Scientist: The target is the phage head closure protein from Clostridium: MNDIIELECVAYKDSDDIGDTIKGETYWKKIYAKRKSITLSEFYQAQSQGLNPELKFELNSFEYDNNKNIRFEGKIYKILRTYESSLDKIEIVCKGIVNNASA

The starting minibinder is: SFKKKVKKVVKILKKIGKIFKKLIKDVRSVRLTVRPKKRKNKKGEIIEYARIKLEIFLKKFDIRFMVMVIKEGNKFSFKPGFAIYIMDNN

Structure prediction before any mutation:
């Protein structure tokens, strides 16, 4: 069953790669992703590195472009790592970001 | 060669981008990227591939053409992709 997540993307103004200035205005892009469980092994491996992973998604490889953040169910998460499971699929492991609304 | 096939796909996608920019008045910008990569298959053999993306940015849509050029051993293959995304700037 697929979820909708949003990738944080940059809106470039260049028409091709030749000599153009890249302007970085961000926007959110909705994509389909399959939510996956973080395995016990993955969780302990991340914990040994001081990381607390919260979400794992599988998405089409062509949709990922070195994005740093996602938005899911109104919350922003940082992409901690990626793994290309095949030529067509990439997994992302994400951690919640503490924001100014926390108390 | 792998490079020649990637360049051919780049030429085709560049032509498509120019057509969109010339004929579709709502096009704000066009971006072409080439991402070459390598990985190993199950037998440990090197797979060379490149993800080639043409992104066409309209007011509220991001139209994407993508082709993956793959070399596995002496075999070449191509995996096309197409998507339209709604851009949410809020």
């Amino acid at each position: 069953m697929n979820d909708i997540i949003e990738l944080e993307c940059v809106a470039y103004k260049d028409s091709d790669d030749i000599g153009d200035t890249i302007k970085g205005e961000t926007y959110w892009k909705k994509i389909y992703a399959k939510r996956k469980s973080i395995t016990l092994s993955e969780f302990y491996q991340a914990q040994s590195q001081g990381l607390n992973p919260e979400l794992k998604f599988e998405l089409n490889s062509f949709e990922y472009d070195n994005n740093k953040n996602i938005r899911f169910e109104g919350k922003i998460y940082k992409i901690l790592r990626t793994y290309e499971s095949s030529l067509d699929k990439i997994e992302i492991v994400c951690k919640g970001i503490v924001n100014n609304a926390s108390a | 060669s792998f490079k020649k096939k990637v360049k051919k796909v780049v030429k085709i996608l560049k032509k498509i981008g120019k057509i969109f920019k010339k004929l579709i008045k709502d096009v704000r910008s066009v971006r072409l990227t080439v991402r070459p990569k390598k990985r190993k298959n199950k037998k440990g053999e090197i797979i060379e591939y490149a993800r080639i993306k043409l992104e066409i940015f309209l007011k509220k849509f991001d139209i994407r053409f993508m082709v993956m050029v793959i070399k596995e051993g002496n075999k070449f293959s191509f995996k096309p992709g197409f998507a339209i995304y709604i851009m949410d700037n809020n």

Colleague: All structures and outcomes here come from prediction rather than measurement, so real binding may differ.

Scientist: What do S29N, V30I and R64M do together?

Colleague: The mutant scores level with the starting design, which remains the baseline. Asn29 adds a hydrogen bond to the backbone of target Asp14, but Ile30 loses valine's backbone pairing with target Ser15. Met64 packs against target Phe62, while binder Lys53 stops doing so. Gains and losses may cancel.

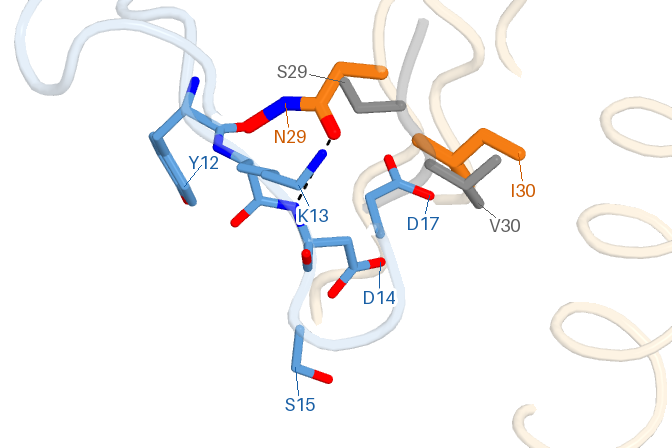
S29N and V30I near target Tyr12, Asp14 and Ser15, with old side chains gray, new ones orange and target residues blue. Throughout, dashed lines are the polar contacts of just the one model drawn; some don't hold up in repeat predictions, and the text doesn't count them.

Scientist: What about Y85L?

Colleague: It scores far below the baseline. Tyr85, on the binder's fourth strand, lies against target Lys29 and Ile31 and hydrogen bonds to Glu63. The mutant cannot be placed reliably, perhaps because leucine lacks both the broad ring and the hydroxyl.

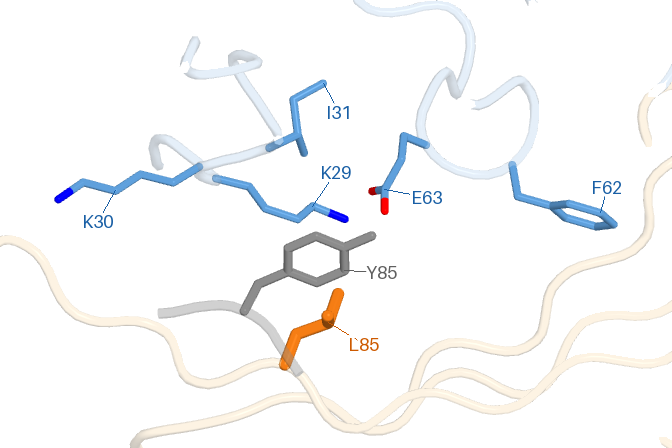
Y85L beside target Lys29, Ile31 and Glu63.

Scientist: And M68A, on the third strand?

Colleague: The predicted effect is negative. Met68 rests against target Leu87, and with alanine the binding position becomes uncertain. A methyl group is probably too short to cover that leucine.

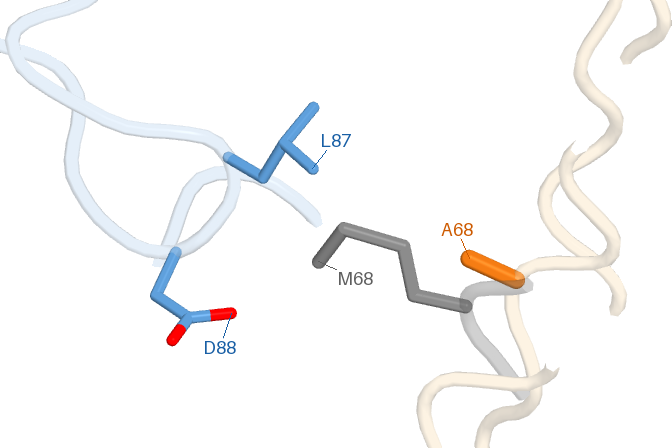
M68A near target Leu87 and Asp88.

Scientist: How does the combination R28E, S29A and F57Q fare?

Colleague: It scores above the baseline and replaces it. Glu28 pairs its backbone with target Asp14, where arginine had no steady contact. Ala29 trades serine's hydrogen bond to target Tyr12 for packing. Gln57 gives up phenylalanine's contact with target Tyr27, but touches Ala11 and hydrogen bonds to the backbone of Val10 and Tyr12. A better fit along this target strand may outweigh lost salt bridges to target Lys29, though no single change can take the credit.

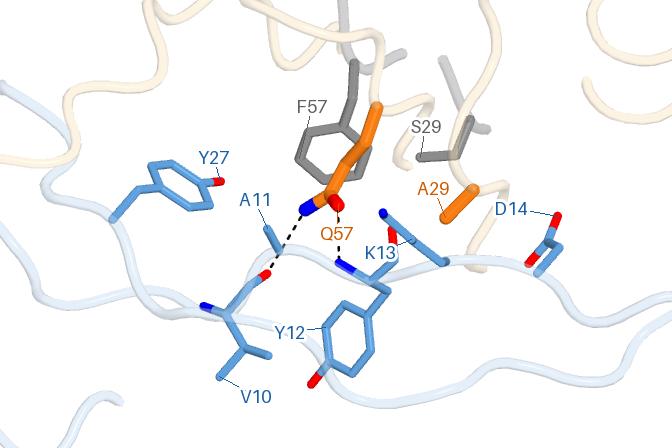
S29A and F57Q with target Val10 to Asp14 and Tyr27.

Scientist: What happens with F82I?

Colleague: It is computed to be unfavorable. Neither side chain at this fourth-strand position touches the target steadily. A salt bridge from binder Lys21 to target Asp14 disappears, but the local contacts don't explain why.

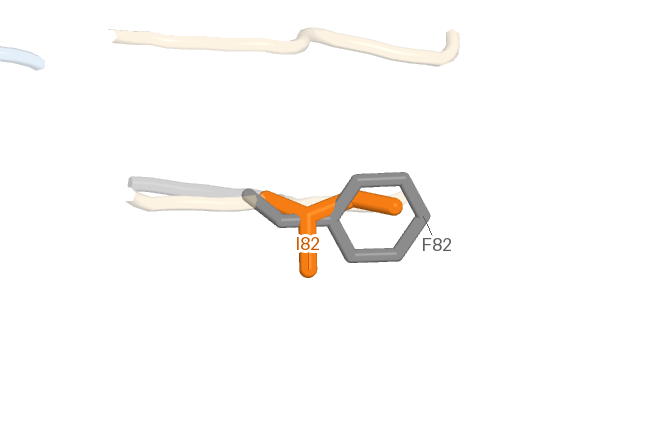
F82I, with no target residue close enough to draw.

Scientist: And R64L?

Colleague: This mutant is predicted to bind more tightly and becomes the baseline. Arg64, on the third strand, forms a salt bridge with target Asp65 but sits near the like charge of Lys29. Leucine packs against target Phe62 instead, so removing repulsion and covering the ring plausibly both help. Methionine also reaches that ring, in a mutant with no net gain, but its companion changes cloud the comparison.

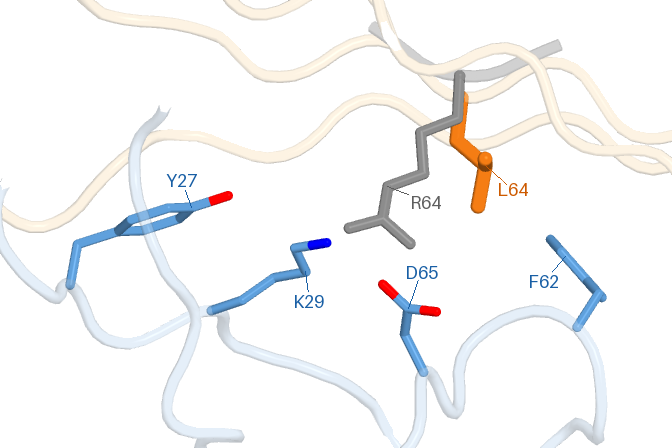
R64L among target Lys29, Phe62 and Asp65.

Scientist: What does D62L do on the same strand?

Colleague: The predicted effect is positive, so it is carried forward. In the baseline, Asp62 hydrogen bonds to target Tyr27 and again pairs with Lys29, whereas leucine only grazes Tyr27. Binder Gln57 also lets go of target Val10. However, the binder's tail gains hydrogen bonds: Asp88 to target Trp28, Asn89 to Thr26, and Asn90 to Arg71. The benefit may come indirectly, from a better seated tail.

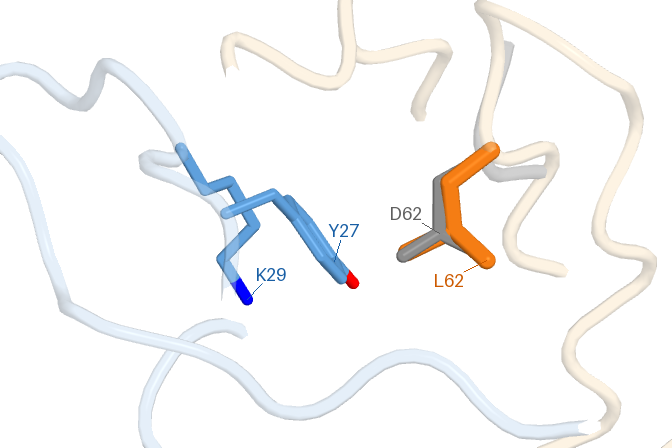
D62L beside target Tyr27 and Lys29.

Scientist: How about M87W, in that tail?

Colleague: It scores far below the baseline. Met87 lies against target Tyr27, and tryptophan leaves the complex without a dependable arrangement. The bulky, rigid ring may not fit where a flexible chain does.

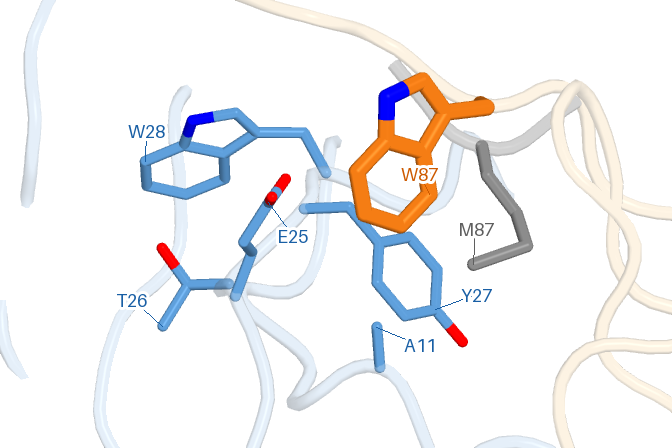
M87W near target Thr26, Tyr27 and Trp28.

Scientist: And M87Y?

Colleague: That is also computed to be strongly unfavorable. Tyrosine still touches target Tyr27, but binder Asp88 loses its salt bridge to target Arg71, and binder Asn89 and Gln57 lose their hydrogen bonds to target Thr26 and Tyr12. A ring here seems to disturb the surrounding contacts.

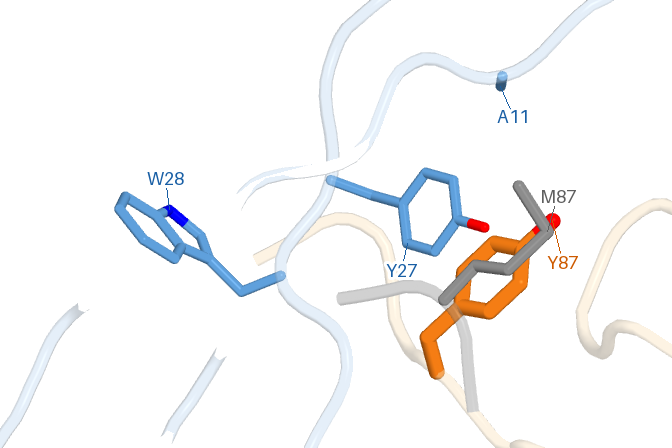
M87Y with target Ala11, Tyr27 and Trp28.

Scientist: What about R39M, on the first strand?

Colleague: The predicted effect is neutral, and the baseline stays. Methionine keeps arginine's packing on target Ser86 and Leu87 but loses its hydrogen bonds to the backbone of Glu84 and Ser85. Binder Arg51 gains one to target Ser61. The long chain may matter more than the charge.

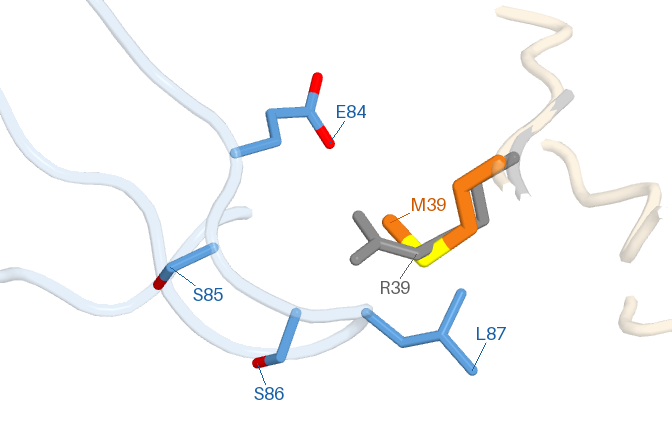
R39M beside target Glu84 to Leu87.

Scientist: What comes of E28N, R51E and Y85E together?

Colleague: The mutant is predicted to bind much more weakly. Asn28 loses the backbone pairing with target Asp14, and binder Gln57 leaves target Ala11 and Tyr12. Glu51 gives up arginine's salt bridge to target Glu84, though it hydrogen bonds to Ser61 and Phe62. Glu85 pairs with target Lys29 but puts negative charge beside Glu63, tyrosine's hydrogen bond partner. Any of these could contribute.

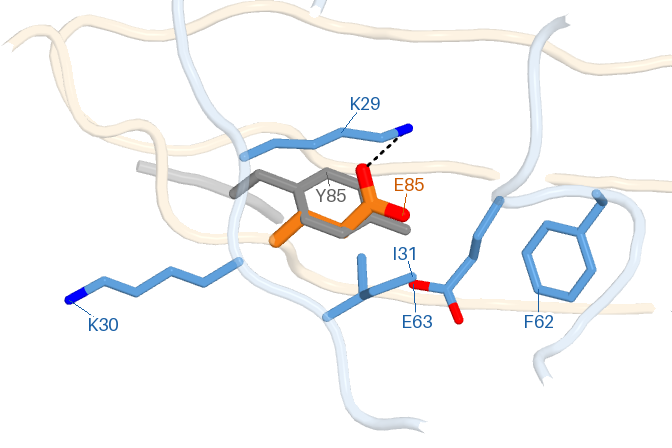
Y85E among target Lys29, Ile31 and Glu63.

Scientist: And Y49N, K53A and D88V?

Colleague: The predicted effect is strongly negative, with no trustworthy placement. In the baseline, Tyr49 hydrogen bonds to target Glu84 and covers Leu87, while Lys53 bonds to the backbone of target Phe62 and Tyr64. Binder Asp88 pairs with target Arg71, despite lying near Glu6. The replacements lack that reach or charge, but their effects cannot be separated.

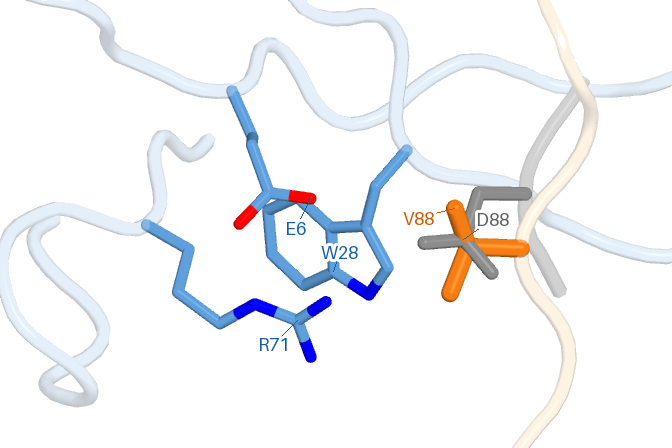
D88V near target Glu6, Trp28 and Arg71.

Scientist: How does Q57M do, on the second strand?

Colleague: It scores below the baseline. Methionine packs against target Ala11 and Tyr12 but cannot supply glutamine's hydrogen bond to the Tyr12 backbone. Binder Asn89 also releases target Thr26. This suggests that the exposed backbone suits an amide better than packing alone.

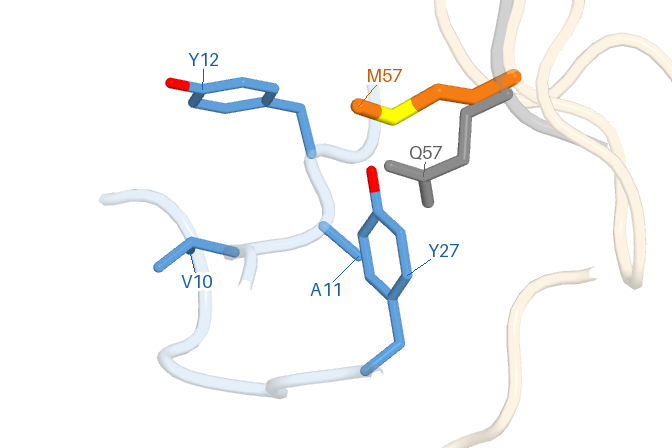
Q57M beside target Val10, Ala11 and Tyr12.

Scientist: What about K53W, M68F and M87F?

Colleague: Together they are computed to be very unfavorable, and how the mutant sits is unclear. Rings replace flexible chains that meet target Phe62, Leu87 and Tyr27, respectively. Crowding is plausible and fits the other aromatics at binder position 87, but no change is isolated.

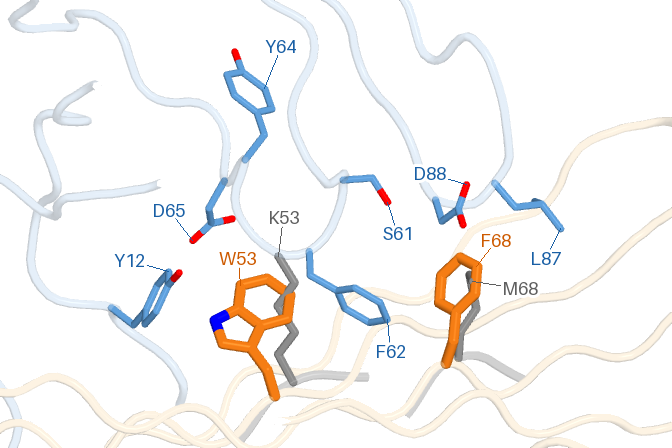
K53W and M68F near target Phe62, Tyr64 and Leu87.

Scientist: And E28L, R39A and Y49E?

Colleague: This mutant scores far below the baseline and has no reliable docking position. Glu28's pairing with target Asp14 uses only backbone, so leucine's effect is hard to judge. Ala39 and Glu49 would strip packing from target Leu87, and Glu49 could repel target Glu84. The blame cannot be divided.

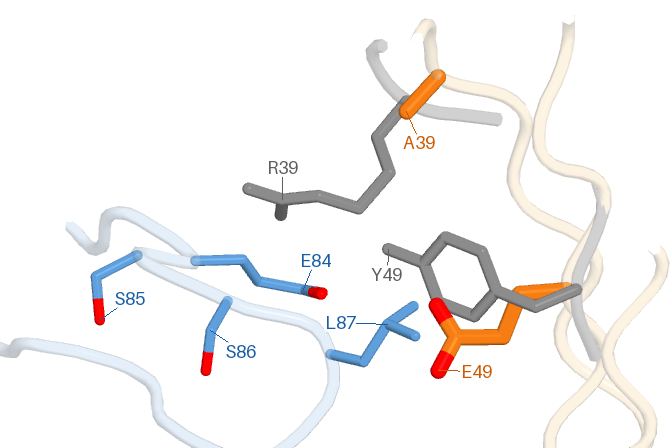
R39A and Y49E, laid onto the baseline's pose, with target Glu84 to Leu87.

Scientist: What does R51L do?

Colleague: Predicted binding is essentially unchanged, so it is not adopted. On the second strand, leucine keeps arginine's packing against target Phe62 but drops the salt bridge to Glu84 and the hydrogen bond to the Leu87 backbone. Binder Tyr85 gains contact with target Ile31, while binder Lys53 releases target Tyr64. Arg51's polar contacts appear dispensable.

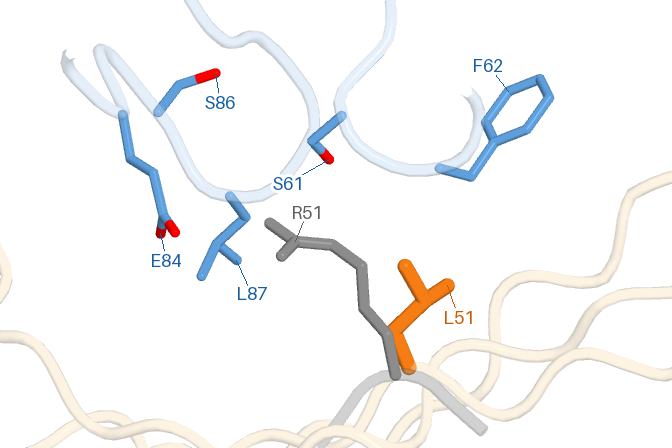
R51L near target Phe62, Glu84 and Leu87.

Scientist: Which design comes out best overall?

Colleague: The one carrying R28E, S29A, F57Q, D62L and R64L. It scores far above the start, with a confidently predicted interface: SFKKKVKKVVKILKKIGKIFKKLIKDVEAVRLTVRPKKRKNKKGEIIEYARIKLEIQLKKFLILFMVMVIKEGNKFSFKPGFAIYIMDNN

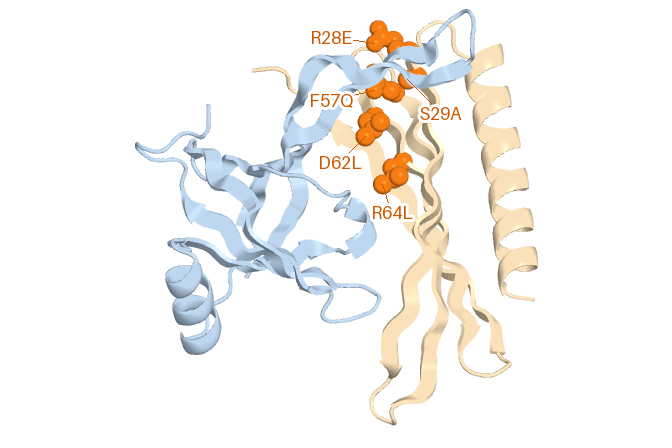
The final complex, with the target pale blue, the binder pale orange and side chains that differ from the start as orange spheres.

Scientist: So what does this target want from a binder?

Colleague: The predictions favor nonpolar cover for target Phe62 and Leu87, from binder Leu64 and Met68, supported by Met66, Ile70 and Tyr49. They favor tyrosine at binder position 85, against target Lys29 and Glu63, and flexible methionine at 87, against target Tyr27.

Exposed target backbone appears to want hydrogen bonds: from binder Gln57 to Tyr12, from Glu28 to Asp14, and from the tail to Thr26 and Trp28. Binder position 62 does better with leucine than aspartate, while 39 and 51 tolerate methionine and leucine, respectively, in place of arginine.

The predictions argue against aromatic rings at binder position 87, alanine at 68, leucine at 85 and methionine at 57, and probably against positive charge at 64, beside target Lys29. They also favor keeping binder Phe82, although it makes no steady contact with the target.